Mutation trials on a minibinder against FliS

The target is the flagellar secretion chaperone FliS from Entomospira.

Target sequence: MIQNGGYSAYKNTKVMTASQAKLIVMLYAEVIRQINIALELMKKEDIVTQYAAINNALNKALDIVGELTASLDFEKGGDIARNLFSVYSYFTREINEANLTKKPQQLPEVLSLLMSLSEAWKAIDANKPDPSRSLNIAG

Starting binder sequence: SRALLESFKANLDSYKRIARDQIEEYGDDFDELERMIDEAMEVVDTASDEDMMKRLLAILAYFQYLQFEVLGKGEEFERRVERRFGLR

All structures and binding changes described here are computational predictions, not experimental observations.

Trial 1. With E32M/Q64W/L87M in place, the binder is predicted to underperform the running best, here the starting design. Binder Q64 hydrogen-bonds to target S71, Y88 and the L68 backbone. Tryptophan fills the same pocket without those bonds, and the binder shifts. Binder M87 gains contact with target L23 and M26, while M32 has no lasting partner. The lost bonds are a plausible cause, though Q64W is not tested alone.

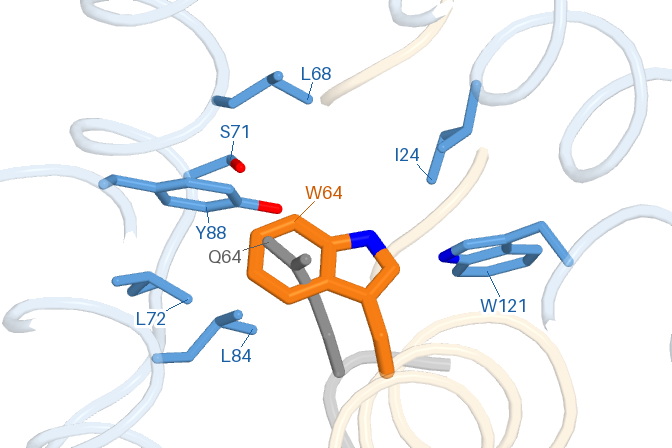
Q64W among target I24, L68, S71, L72, L84, Y88 and W121, with the old side chain gray, the new one orange and target residues blue. The close-ups each come from a single predicted structure, whose polar contacts are dashed; the description keeps to bonds found in a majority of the models.

Trial 2. Mutations: M53F/F63L/R88K | predicted binding: weakened relative to the running best. Binder position 53 still meets target L113, position 63 still meets target G77, I80 and A81, and position 88 stays unengaged. Leucine may fill its site less fully than phenylalanine, but contacts along the binder's first helix also rearrange, and no single cause stands out.

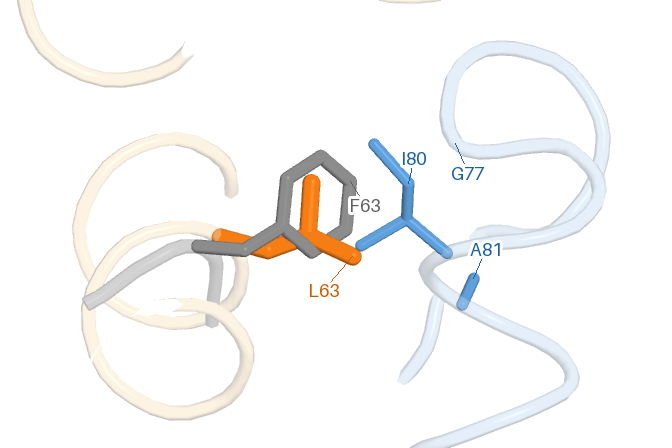
F63L beside target G77, I80 and A81.

Trial 3. N11M/Q67K/F77Y is expected to make a looser binder than the running best. Binder N11 gives up hydrogen bonds to the backbone of target G77, D79 and I80, and binder Q67 its bond to the target D73 backbone. Both replacements only graze the surface. Binder Y77 also loses the phenylalanine's contacts with target L27 and L68. Any of these losses could contribute.

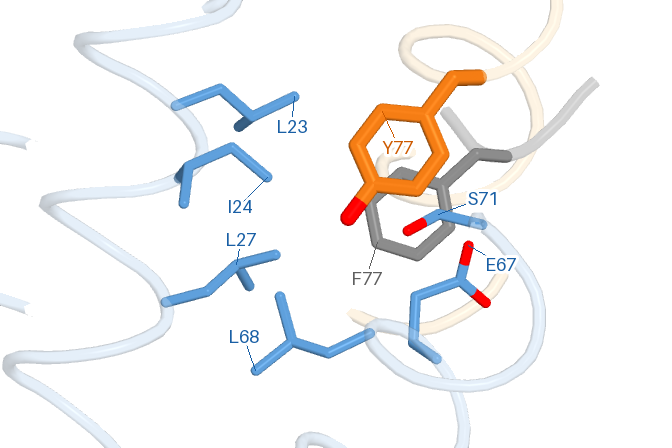
F77Y with target L23, I24, L27, E67, L68 and S71.

Trial 4. With E32K in place, the binder is predicted to roughly match the running best. Binder E32, on the second helix, has no persistent partner, and lysine only brushes target N127. The charge reversal probably lies too far out to matter. The starting design stays.

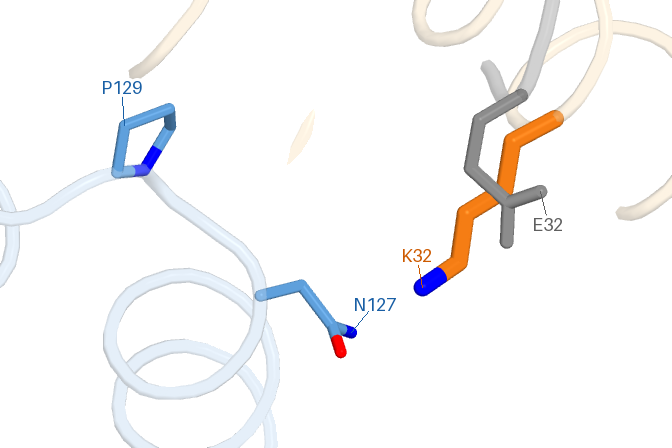
E32K near target N127 and P129.

Trial 5. Mutation: I18E | predicted binding: improved relative to the running best. On the binder's first helix, I18 rests against target K76. Glutamate instead lies against target G78 and I80 and hydrogen-bonds to the backbone of D79 and I80. Backbone NH groups are good partners for a carboxylate, which may offset the nearby negative charge of target D79.

Other contacts change too: binder S1 and S14 gain bonds to target E109 and D79, respectively, while binder S7 and F8 lose contacts. The benefit may therefore involve the whole helix. I18E is carried forward.

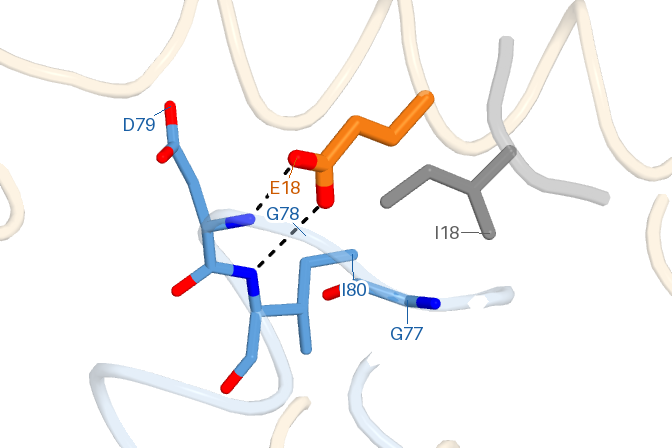
I18E with target G77, G78, D79 and I80, the old binder laid onto the new pose.

Trial 6. R55E/A61G/Y65E is expected to make a far looser binder than the running best. On the binder's third helix, A61 sits against target W121, which glycine hardly reaches. Binder E65 keeps the tyrosine's contacts with target W121 and I124, but puts a charge on that hydrophobic surface. Binder position 55 loses only a glancing contact. The pose moves and binder E18 loses its backbone bonds. Poorer hydrophobic cover and a helix loosened by glycine are both plausible causes.

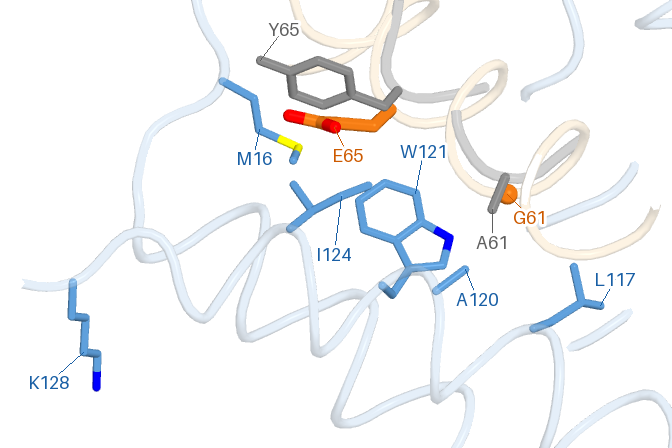
Y65E and A61G with target L117, A120, W121 and I124 among the residues drawn.

Trial 7. With M53F/Q67L/F68L in place, the binder is predicted to fall far below the running best. Binder F53 keeps the contact with target L113. Binder L67 touches target K76, but its side chain cannot replace glutamine's bond to the target D73 backbone. Binder L68 only skims target I24 and S71, where the aromatic ring sat snugly. The binder shifts, perhaps because adjacent anchors weaken together.

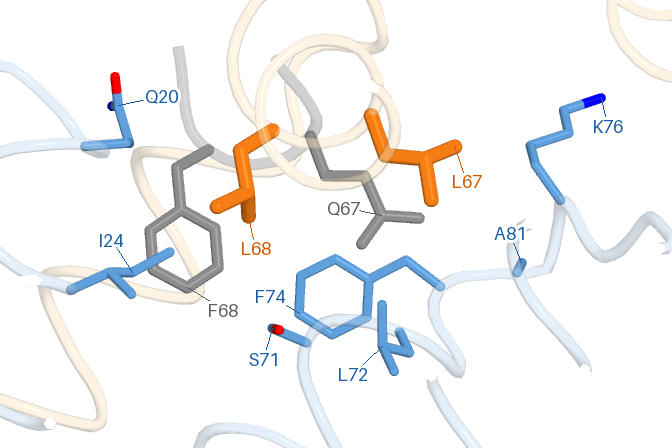
Q67L and F68L with target Q20, I24, S71, L72, F74, K76 and A81.

Trial 8. Mutation: F8L | predicted binding: weakened relative to the running best. Binder F8 only grazes target N83 in the running best, whereas leucine settles against both I80 and N83. However, the pose changes, breaking the salt bridge from binder E25 to target K76 and the contact from binder K73 to target D73. The local gain seems to cost more elsewhere.

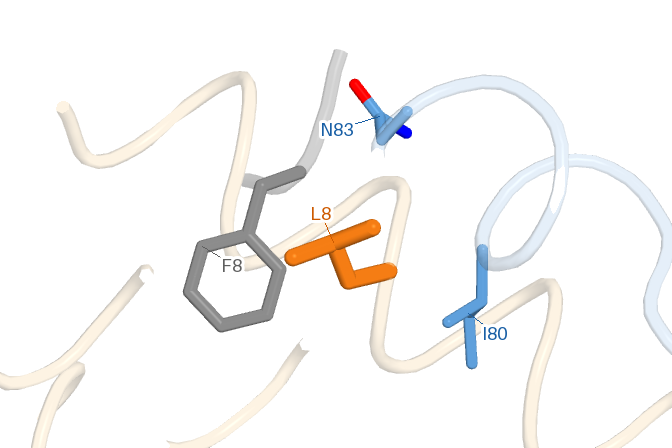
F8L with target I80 and N83, the old binder laid onto the new pose.

Trial 9. Q22M/K54N/E78M is expected to make a tighter binder than the running best. Binder M22 trades a hydrogen bond to the target K76 backbone for packing against that residue. Binder N54 bonds to target S116, where lysine had no stable contact. On the binder's fourth helix, M78 extends the glutamate's contact with target L23 to S19 and Q20, and a nonpolar side chain should suit that leucine better. The separate contributions are unknown, and all three mutations are carried forward with I18E.

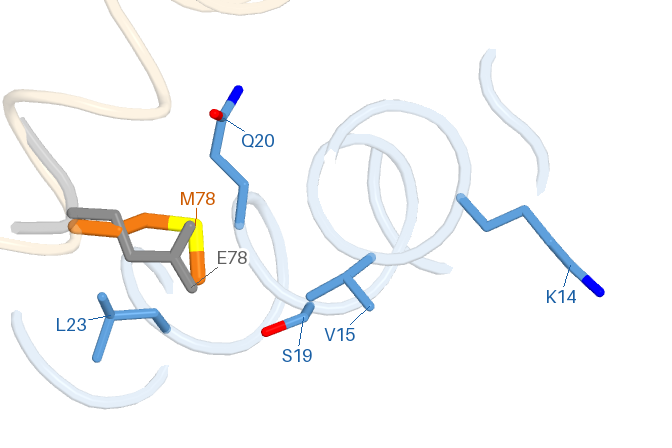
E78M with target K14, V15, S19, Q20 and L23.

Trial 10. With Y15F in place, the binder is predicted to underperform the running best by a wide margin. Binder Y15 lies against target D79, I80 and N83 and hydrogen-bonds to N83. Without the hydroxyl, the ring ends up at target K76, and binder S1 and L4 lose their hold on target E109 and Y90. The hydroxyl may help favor one placement of the first helix.

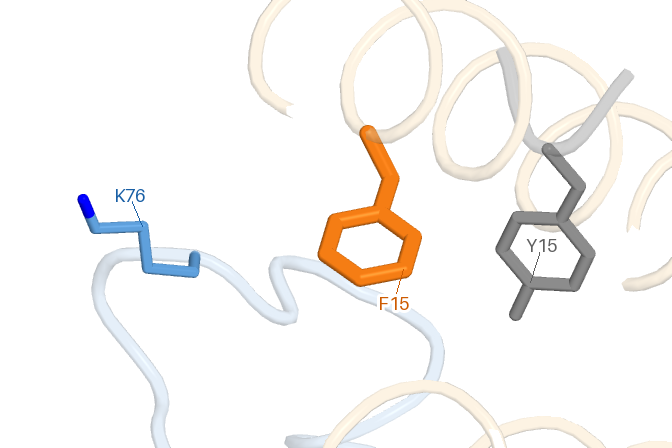
Y15F with target K76, the old binder laid onto the new pose.

Trial 11. Mutations: S7M/Y15F/E82A | predicted binding: about unchanged relative to the running best, which stays. Binder F15 again lacks the hydrogen bond, but now remains against target D79, I80 and N83. Binder M7 meets target N83 and S86, and binder position 82 stays unengaged. The hydroxyl is thus dispensable in this setting, suggesting that the ring's placement matters more than the bond. Methionine may help preserve that placement, but its effect is not separated from that of E82A.

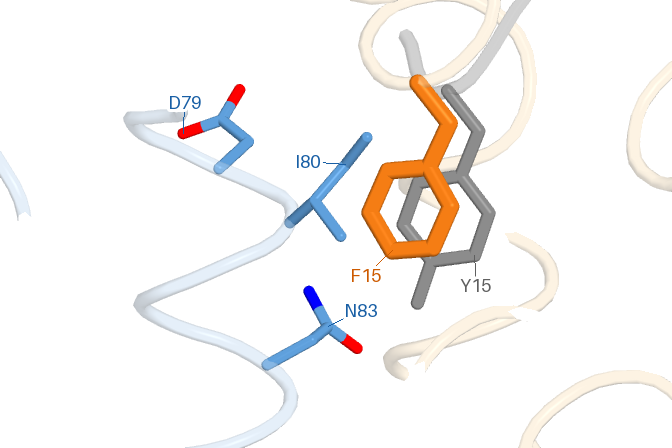
Y15F with target D79, I80 and N83.

Trial 12. S7M is expected to leave the binder neither appreciably tighter nor looser than the running best. Methionine makes fuller contact with target N83 than serine does, and binder L4 reaches target V87, but binder F8 loses both of those partners. The exchange appears to be even, and S7M is not kept.

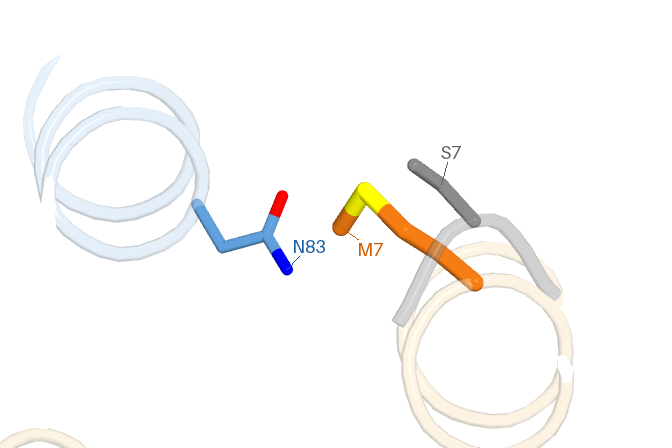
S7M beside target N83.

Trial 13. With L57W/E75R/R88H in place, the binder is predicted to underperform the running best. Binder W57 keeps the leucine's contacts with target V87, L113 and L117 and adds S116. Binder R75 loses the glutamate's contact with target M16, and binder position 88 remains marginal. The pose shifts and binder L4 and F8 lose contacts, possibly because tryptophan is too bulky here, though the other mutations may contribute.

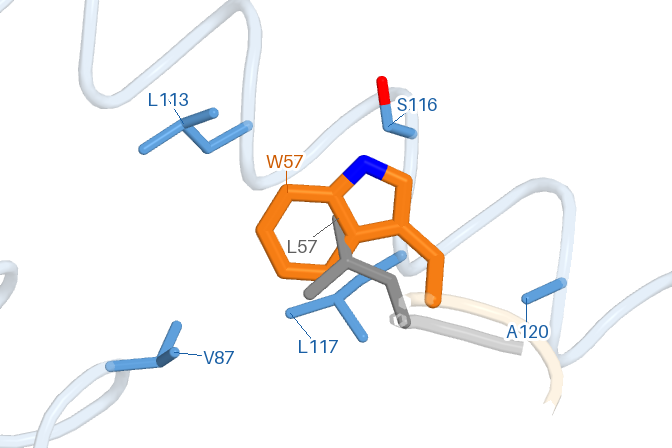
L57W with target V87, L113, S116, L117 and A120.

Trial 14. Mutation: A19V | predicted binding: about unchanged relative to the running best. Binder A19 has no lasting partner, and valine only just reaches target I80. Binder E18 gains a bond to the target G78 backbone while binder L4 and F8 lose contacts, changes that may cancel. A19V is not kept.

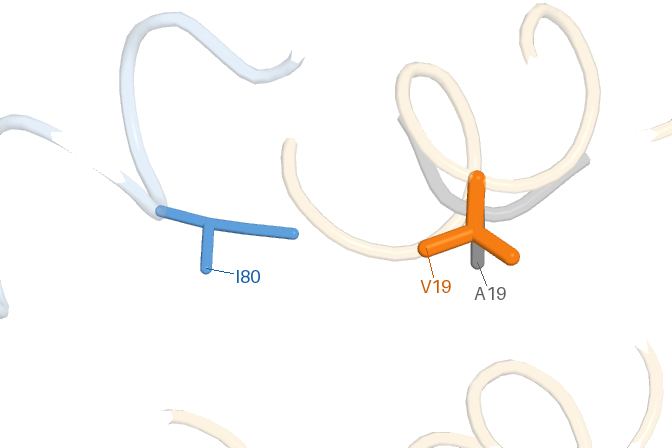
A19V near target I80.

Trial 15. E18M/N54H/F63Y is expected to leave the binder about as tight as the running best. Binder M18 touches target G77 and G78 without the glutamate's backbone bonds, and binder H54 loses the bond to target S116. Meanwhile, binder Y63 and Q67 gain bonds to the backbone of target G77 and S71, respectively. These bonds, and the removal of a negative charge beside target D79, may compensate. The running best stays.

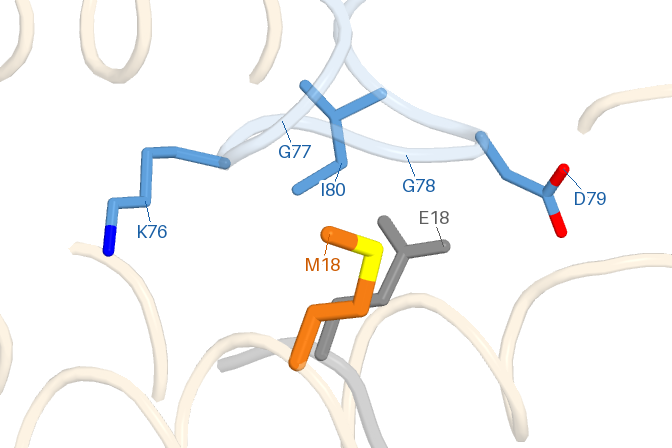
E18M with target K76, G77, G78, D79 and I80.

Trial 16. With R20E in place, the binder is predicted to fall well short of the running best, a large loss. Neither residue at binder position 20 holds a target contact, so direct contacts do not explain it. The pose moves, and binder S1, L4 and F8 lose contacts with target E109, Y90 and V87. The charge reversal may act indirectly on the first helix.

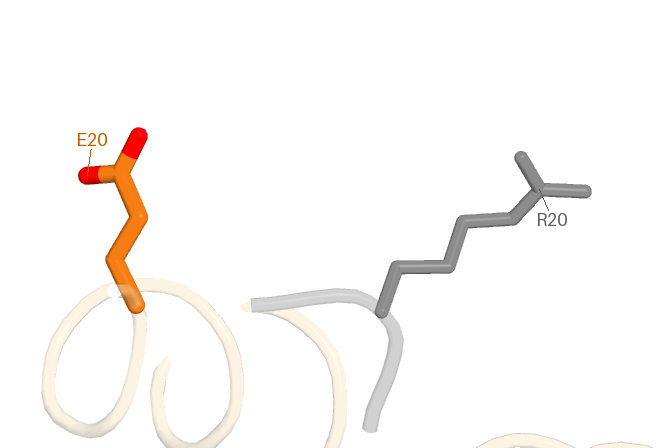
R20E, the old binder laid onto the new pose, with no target residue close enough to draw.

The best design overall is I18E/Q22M/K54N/E78M, from trial 9. It is predicted to bind far better than the starting design, and its interface is modelled with confidence.

Final binder sequence: SRALLESFKANLDSYKREARDMIEEYGDDFDELERMIDEAMEVVDTASDEDMMNRLLAILAYFQYLQFEVLGKGEEFMRRVERRFGLR

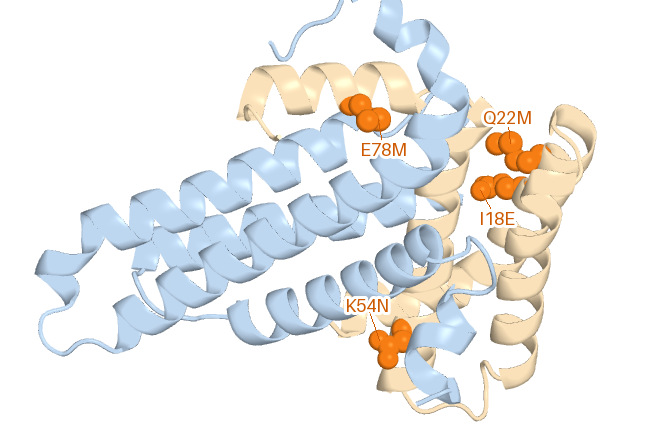
The final complex, with the target pale blue, the binder pale orange and side chains that differ from the start as orange spheres.

The predictions favor a binder whose third and fourth helices cover the hydrophobic surface of FliS with well-fitted side chains. Binder L57 and L60 supply aliphatic contacts around target I80, L84, V87, L113 and L117, while binder A61 and Y65 cover target W121. Aromatic rings suit binder positions 63, 68 and 77, and methionine at 78 sits against target L23. Polar anchors accompany this packing: binder Q64 bonds to target L68, S71 and Y88, binder Q67 to the target D73 backbone, and binder N54 to target S116. Binder R80 and R84, never varied, form salt bridges in the acidic patch of target D63 and E67.

On the binder's first helix, the predictions favor a ring at position 15 held against target D79, I80 and N83, most reliably tyrosine, and arginine over glutamate at position 20. They also favor a hydrogen-bonding partner for the target backbone from G77 to I80, which binder E18 provides and Y63 may provide instead. They disfavor F8L and, with the caution due to mutations tested in groups, tryptophan at binder positions 57 or 64, leucine at 63 or 68, glycine at 61, glutamate at 65 and loss of glutamine at 67. An added contact appears to help only when the rest of the interface does not pay for it.